The target is a bacterial AraC-like DNA-binding protein, possibly just one domain of it.

Target sequence: MQKNDKFNVNLERFAFLTGRSLSAFKRDFKKIFNETPNRWLIKRRLQEALFLIKEKKQRPTDIYIDLGFEDLSHFSFAFKKEFGISASSLS

Starting minibinder sequence: MSREEIRRKIDELEEEIIRYGRLFREKFGDSLDDDEIPEEVVELYKMLFESGFEKIFYEELLSN

The two are predicted to dock like this:
């Protein structure tokens, strides 16, 4: 199962558990977190990348696909935008 | 963490997610306005999402 599919299934489940429609839940999410659920997920996957690079010493080229990024350039840009440093400078 | 410790953590997070969802329904149910979200609701959303995402993270560790 794709990682995006797992995230979408969990969003529907959270809406169900809270008693809200999925669309109301997404609006509430954006109000609270000031971003869409998909953007929030991207930030969490970048946090995972930071951990794997700093603590597990894995290279960006070895992990970006498993984290759901389609290419290394997109990953590298998003990582630097999120953390202010390049992923390669940590390895 | 051992695989057994990861599984135990996943179970704990699942219980938290169900509890936060039930608490949300009991306290607020259909009464929430789209324009005003009380701070208590914000905290419950944060707990629900943090627990849910953490659970997904550990589930991915087990599958790898």
């Amino acid at each position: 199962m794709q990682k995006n599919d797992k995230f979408n299934v969990n969003l529907e489940r959270f809406a169900f558990l809270t008693g809200r429609s999925l669309s109301a839940f997404k609006r509430d999410f954006k109000k609270i977190f000031n971003e869409t659920p998909n953007r929030w997920l991207i930030k969490r996957r970048l946090q995972e990348a930071l951990f794997l690079i700093k603590e597990k010493k894995q290279r960006p080229t070895d992990i970006y696909i498993d984290l759901g990024f389609e290419d290394l350039s997109h990953f590298s840009f998003a990582f630097k935008k999120e953390f202010g440093i390049s992923a390669s400078s940590l390895s | 963490m051992s695989r057994e410790e990861i599984r135990r953590k996943i179970d704990e997070l699942e219980e938290e997610i169900i509890r936060y969802g039930r608490l949300f329904r009991e306290k607020f149910g259909d009464s929430l306005d789209d324009d005003e979200i009380p701070e208590e609701v914000v905290e419950l959303y944060k707990m629900l999402f943090e627990s849910g995402f953490e659970k997904i993270f550990y589930e991915e560790l087990l599958s790898n």

Every structure and binding verdict here comes from computation rather than experiment.

## Mutant 1

We begin with p.Glu14Phe/p.Lys46Tyr, which appears detrimental to predicted binding. In the starting design, binder Glu14 forms a salt bridge with target Arg13, and binder Lys46 lies against target Ile32 and Phe33. The mutant cannot be placed reliably. Losing the charge pair may matter, but we cannot separate the two replacements.

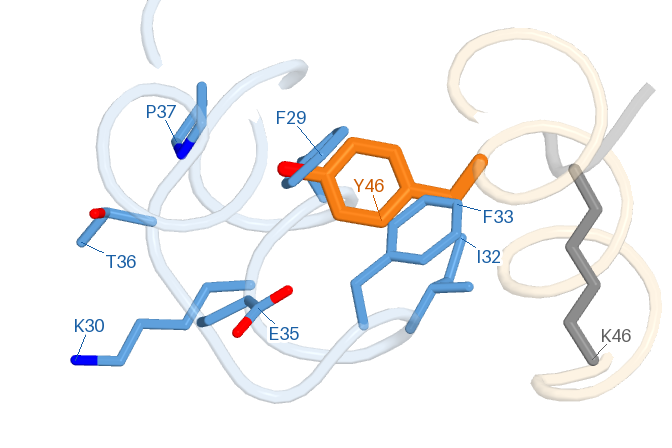
Here p.Lys46Tyr is laid onto the earlier pose near target Ile32 and Phe33, with the old side chain gray, the new one orange and target residues blue. The close-ups each come from a single predicted structure, whose polar contacts are dashed; the description keeps to bonds found in a majority of the models.

## Mutant 2

The p.Ile17Gly/p.Leu32Gln/p.Asp34Asn variant looks, in the model, neither better nor worse than the incumbent, our best design so far. Binder position 17 is marginal before and after. Binder Gln32 only grazes target Arg20, where leucine packed, and neutral Asn34 gives up salt bridges to target Arg20 and Arg27. The pose shifts, yet these loop contacts seem dispensable.

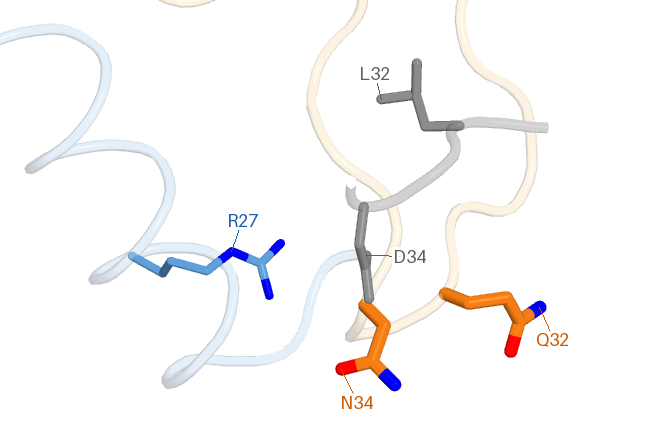
We see p.Asp34Asn/p.Leu32Gln with target Arg27, the old binder laid onto the new pose.

## Mutant 3

If the binder acquires p.Asp34Tyr/p.Phe49Gln/p.Phe53Gln, the complex is predicted to be less stable. No convincing pose emerges. Binder Phe49 had nestled among target Leu11, Phe14, Phe25, Phe29 and Phe33, and binder Phe53 against target Trp40, Leu41 and Arg44. Polar glutamines probably suit this greasy surface poorly, although the loop's salt bridges go too.

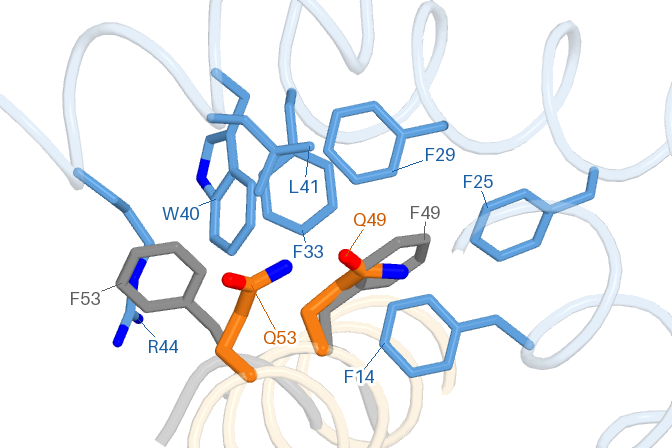
The replacements p.Phe49Gln/p.Phe53Gln appear with target Phe14, Phe25, Phe29, Phe33 and Trp40.

## Mutant 4

Next comes p.Lys46Ile/p.Phe57Tyr/p.Glu60Leu, which neither helps nor hurts computed binding. Binder Ile46 keeps target Phe33 but loses Ile32, while binder Tyr57 adds target Leu67. Binder Leu60 trades a salt bridge with target Arg45 for packing on Lys6 and Phe7. Gains and losses may cancel, and we keep the starting design.

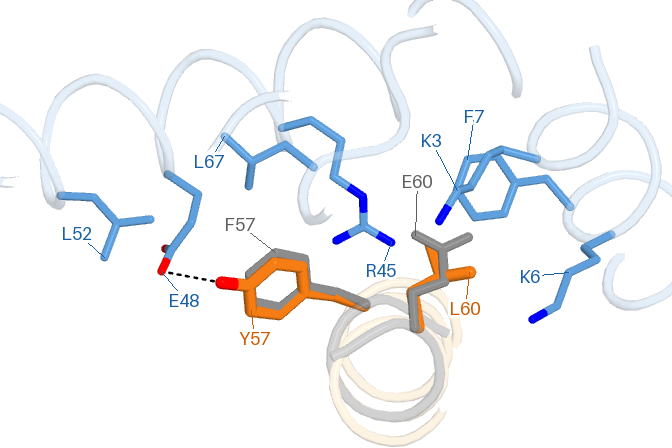
With the old binder laid onto the new pose, p.Glu60Leu/p.Phe57Tyr is shown near target Lys6, Phe7, Arg45 and Leu67.

## Mutant 5

The pair p.Tyr45Phe/p.Gly52Met appears beneficial to predicted binding. Without its hydroxyl, binder residue 45 loses a hydrogen bond to target Asp28, but its ring now also reaches target Phe29 and Phe33. Binder Gly52 hardly met the target; methionine covers target Phe7, Asn10, Leu11 and Phe14. Burying more nonpolar surface plausibly outweighs the lost hydrogen bond and binder Asp34's lost salt bridges. This becomes the incumbent.

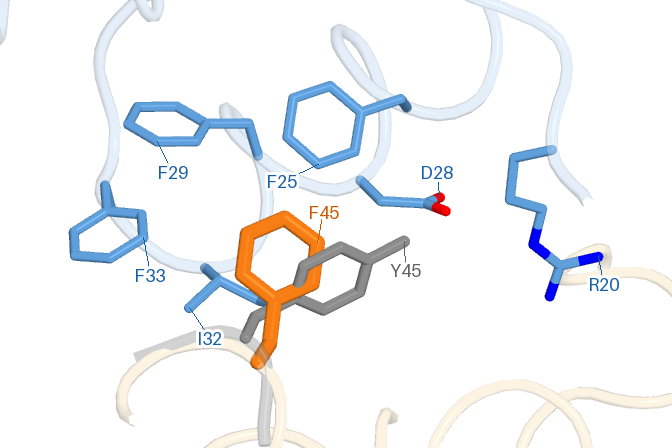
The replacement p.Tyr45Phe is drawn among target Phe25, Asp28, Phe29, Ile32 and Phe33.

## Mutant 6

The p.Phe24Met/p.Arg25Gln variant looks like a worse binder than the incumbent in the prediction. Binder residue 24 still rests on target Thr18. Binder Gln25 keeps target Thr18 and Gly19, but loses arginine's packing and backbone hydrogen bond at target Leu17. This pair alone cannot tell us which replacement is costly.

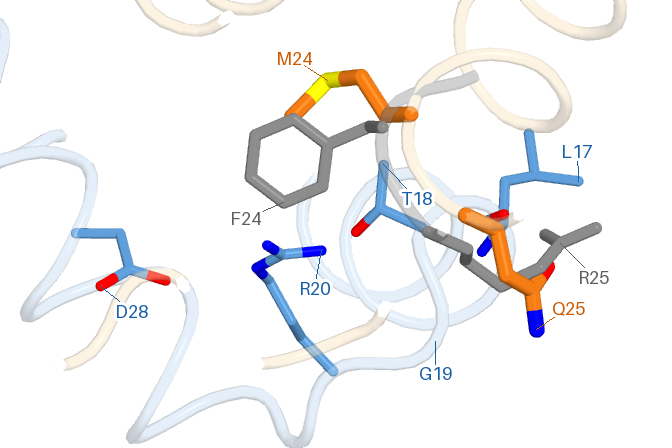
We see p.Arg25Gln/p.Phe24Met beside target Leu17, Thr18 and Gly19.

## Mutant 7

With p.Glu14Val/p.Phe53Gln/p.Ile56Gly, we expect a less stable complex. Binder Val14 cannot pair with target Arg13. Binder Gln53 hydrogen-bonds to target Asn10 but lets go of Leu41 and Arg45, and binder Gly56 loses its packing on target Asn10. The pose moves. Any of these losses could contribute, as could glycine's tendency to loosen a helix.

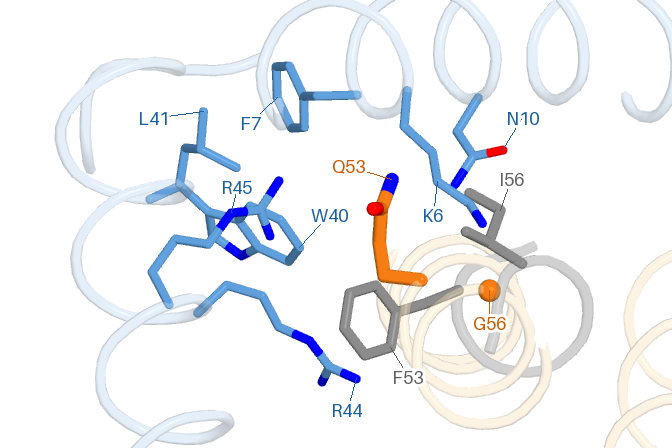
The replacements p.Phe53Gln/p.Ile56Gly are shown with target Asn10, Trp40, Leu41 and Arg45.

## Mutant 8

Now consider p.Phe24Leu/p.Phe28Leu, which hurts computed binding. Binder Leu24 retains target Thr18, and binder Leu28 actually gains packing on target Arg20, so the local contacts offer little explanation. Elsewhere, binder Phe45 loses target Phe29 and binder Lys46 loses target Ile32. Perhaps the rings help support the neighboring interface.

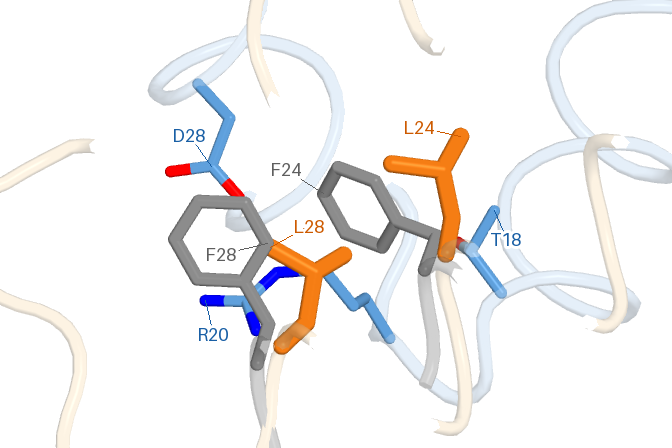
Here p.Phe24Leu/p.Phe28Leu appears with target Thr18, Arg20 and Asp28.

## Mutant 9

The combination p.Phe24Gln/p.Met52Val/p.Ile56Ala appears detrimental to modelled binding, and its placement is uncertain. The original side chains touched target Thr18, the patch around target Phe14, and target Asn10, respectively. Short, branched valine probably cannot match methionine's reach, but without a dependable structure that remains a guess.

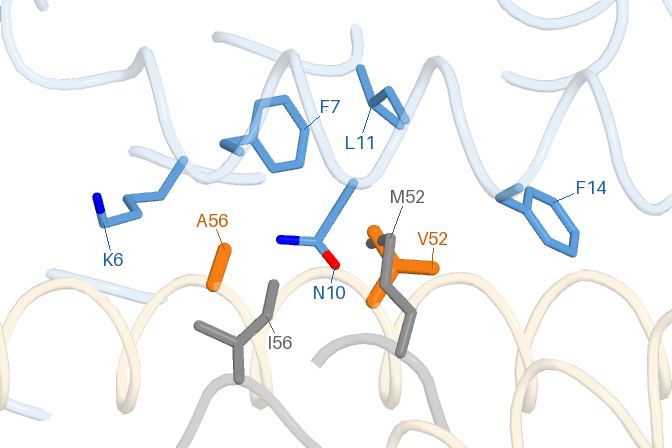
We see p.Met52Val/p.Ile56Ala near target Phe7, Asn10, Leu11 and Phe14.

## Mutant 10

The p.Asp34Gln/p.Lys46Ile variant is predicted to be a far worse binder than the incumbent. No trustworthy pose is found. Binder Asp34 was only brushing target Lys31, while binder Lys46 lay on target Ile32 and Phe33. Those contacts do not explain such a drop, especially as mutant 4 tolerated Ile46 in another background.

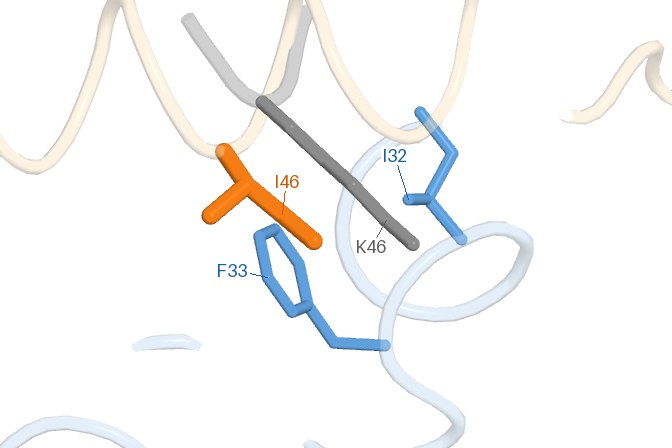
The replacement p.Lys46Ile is drawn beside target Ile32 and Phe33.

## Mutant 11

Give the binder p.Ile17Val/p.Ile37Val/p.Met52Ala, and the modelled complex becomes less stable. Every side chain shrinks. Binder Val17 loses target Phe14, and binder Val37 loses target Ile32. Of methionine's broad footprint, binder Ala52 retains only target Phe14. Reduced hydrophobic coverage is the likely cause, with position 52 giving up the most.

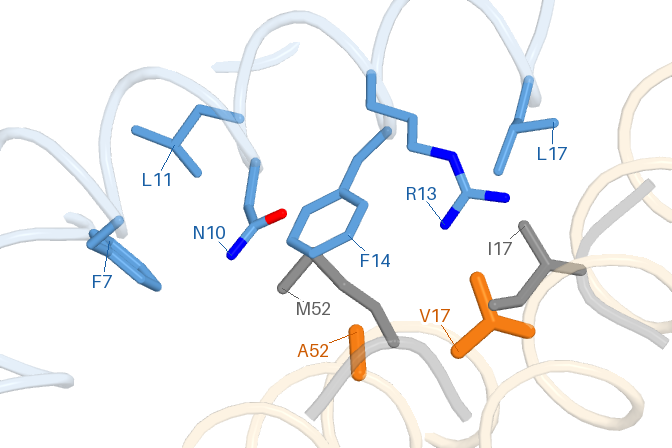
Here p.Met52Ala/p.Ile17Val appears with target Phe7, Leu11, Arg13, Phe14 and Leu17.

## Mutant 12

We turn to p.Phe28Gln/p.Asp30Tyr/p.Met52Gln, which hurts predicted binding. Binder residue 28 loses its faint touch on target Arg20, and residue 30 its backbone hydrogen bond there. Binder Gln52 is about methionine's length, but swaps packing for hydrogen bonds to target Asn10 and Arg13. Length alone is apparently insufficient, although the other replacements may share the blame.

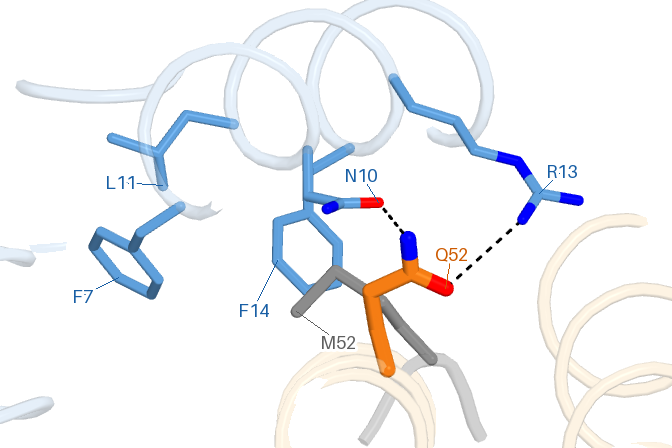
The replacement p.Met52Gln is shown with target Asn10, Leu11, Arg13 and Phe14.

## Mutant 13

The pair p.Phe24Ile/p.Arg25Gln appears inconsequential for predicted binding, so the incumbent stays. Binder Ile24 keeps target Thr18, and Gln25 again releases target Leu17. Meanwhile binder Leu32 loses contacts and binder Asp33 gains a salt bridge with target Arg27, perhaps in compensation. Only position 24 differs from mutant 6, so isoleucine seems preferable to methionine alongside Gln25.

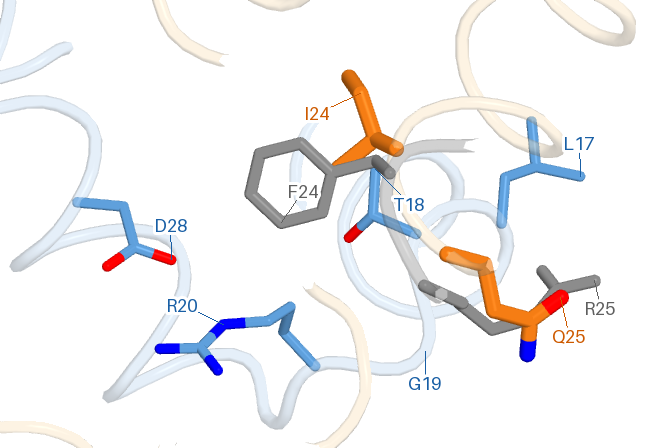
We see p.Arg25Gln/p.Phe24Ile near target Leu17, Thr18, Gly19 and Arg20.

## Mutant 14

The p.Arg22Asn/p.Leu32Glu variant looks about level with the incumbent in predicted binding. Binder residue 22 skims target Leu17 either way. Binder Glu32 abandons leucine's contacts with target Arg20, Asp28 and Lys31, while binder Phe24 and Ile37 pick up the first two. Neighbors can apparently cover for this loop position.

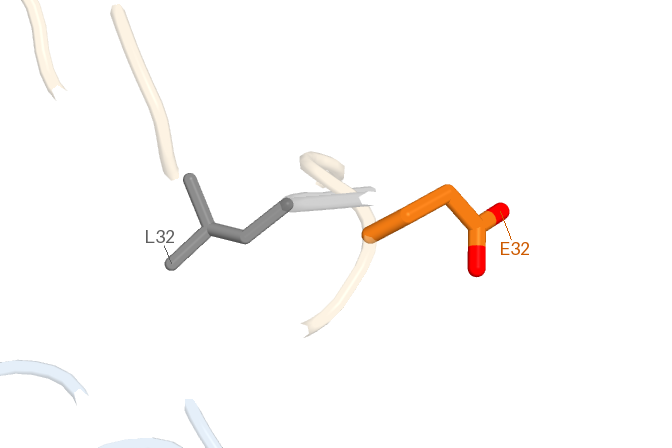
Here is p.Leu32Glu, with the old binder laid onto the new pose and no target residue close enough to draw.

## Mutant 15

If the binder acquires p.Ile18Gln/p.Phe49Trp/p.Glu60Ser, the complex is predicted to be more stable. Binder residue 18 stays peripheral, and Ser60 surrenders a salt bridge with target Lys3. Binder Trp49 keeps target Leu11, Phe29, Phe33 and Trp40, leaves Phe7, and adds Val9, Phe14, Phe25, Pro37 and Leu41. The larger ring plausibly fills the pocket better, though it is not tested alone. All three replacements carry forward.

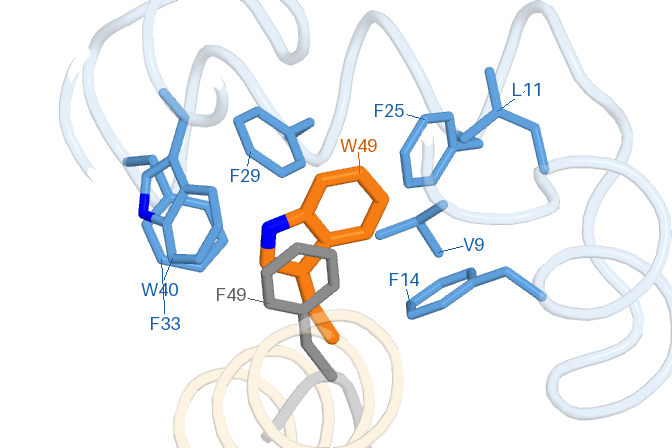
The replacement p.Phe49Trp is drawn among target Val9, Leu11, Phe14, Phe25, Phe29, Phe33 and Trp40.

## Mutant 16

Next we evaluate p.Ile56Ala/p.Phe57Tyr, which helps computed binding. By now binder Ile56 only grazes target Lys6 and Asn8, so alanine sacrifices little and favors the helix. Binder residue 57 moves from target Glu48 to Phe7, perhaps a better partner for a ring. Both replacements appeared earlier in mutants that brought no gain, so context seems to matter. This is our new incumbent.

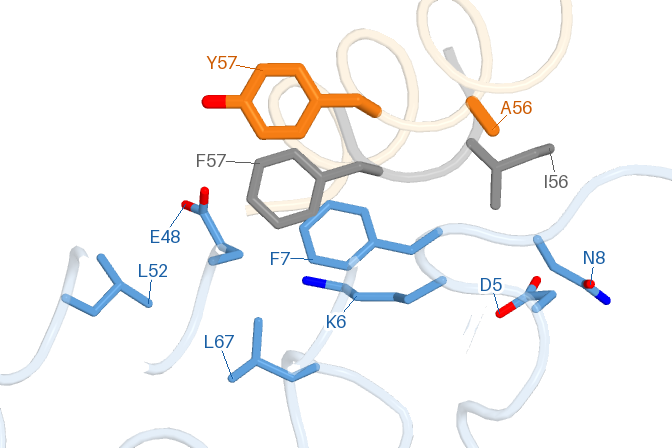
We see p.Phe57Tyr/p.Ile56Ala with target Lys6, Phe7, Asn8 and Glu48.

## Mutant 17

The combination p.Val42Ala/p.Phe53Val/p.Leu61Glu appears beneficial to predicted binding. Binder Ala42 still touches target Ile32. Binder Val53 keeps target Phe7, Val9 and Trp40 while releasing Leu41 and Arg44. Binder Glu61 forms a salt bridge with target Lys6, where leucine had no lasting contact. The new charge pair may help, and a compact residue may suffice near Trp49. We adopt all three.

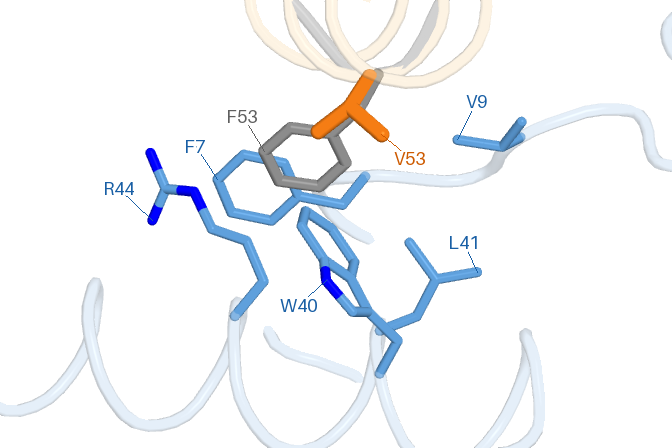
Here p.Phe53Val appears with target Phe7, Val9, Trp40, Leu41 and Arg44.

## Mutant 18

The p.Gln18Glu/p.Ile37Pro/p.Val53Met variant looks far worse than the incumbent in the prediction. Binder Glu18 gains a salt bridge with target Arg13, but binder Met53 exchanges target Phe7 and Val9 for Asn10. Binder Pro37 shifts from target Asp28 to Ile32, and the loop's backbone hydrogen bonds to target Arg20 vanish. Proline may distort the loop, or methionine may fit poorly; the salt bridge does not compensate.

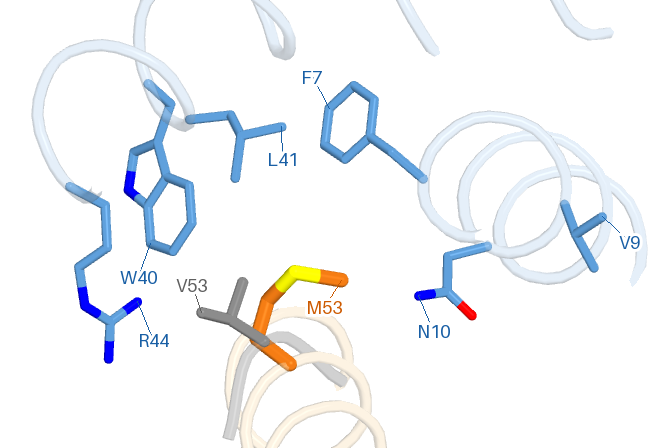
The replacement p.Val53Met is shown with target Phe7, Val9, Asn10 and Trp40.

## Mutant 19

With p.Met47Glu/p.Leu48Ile, the modelled complex is about as stable as before. Binder position 47 makes no persistent target contact with either side chain. Binder Ile48 keeps target Phe14 but loses Leu17, while binder Ile37 gains target Lys31 and Ile32. These small exchanges seem to balance, and the incumbent stays.

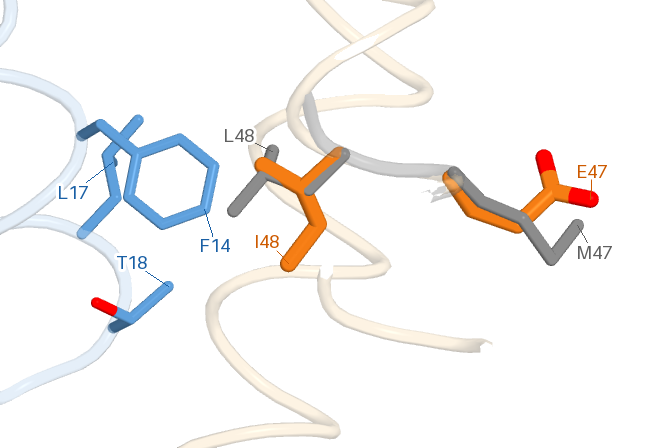
We see p.Leu48Ile/p.Met47Glu near target Phe14, Leu17 and Thr18.

## What the predictions favor

The overall best is mutant 17, which also carries the replacements from mutants 5, 15 and 16. It has a confidently modelled interface and is predicted to bind far better than the starting design.

Final sequence: MSREEIRRKIDELEEEIQRYGRLFREKFGDSLDDDEIPEEVAELFKMLWESMVEKAYYESELSN

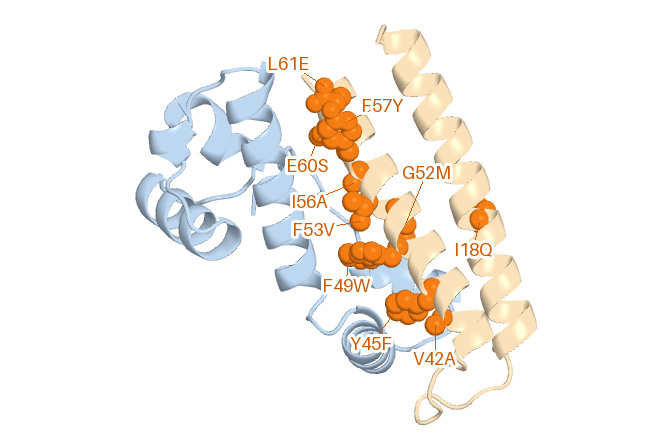
The final complex shows the target in pale blue, the binder in pale orange, and side chains differing from the start as orange spheres.

So what does this target want? Chiefly, the predictions favor hydrophobic coverage from the binder's second helix. Binder Phe45 and Trp49 supply large rings for the surface around target Phe14, Phe29 and Phe33. Binder Met52 supplies a long nonpolar chain over target Val9 and Phe14, supported by binder Leu48. Compact Val53 and Ala56 join aromatic Tyr57 around target Phe7.

At the rim, the favored design pairs binder Glu14 with target Arg13 and binder Glu61 with target Lys6, and keeps binder Phe24 on target Thr18. Binder positions 22, 32 and 47 look forgiving.

The predictions discourage glutamine at binder positions 49, 52 or 53, short side chains at 52, and removing the acid at 14. Proline at 37 and the Gln34/Ile46 pair also deserve caution. Because replacements always came in groups, these preferences are inferences, but they suggest covering the hydrophobic core first and tuning the polar rim afterward.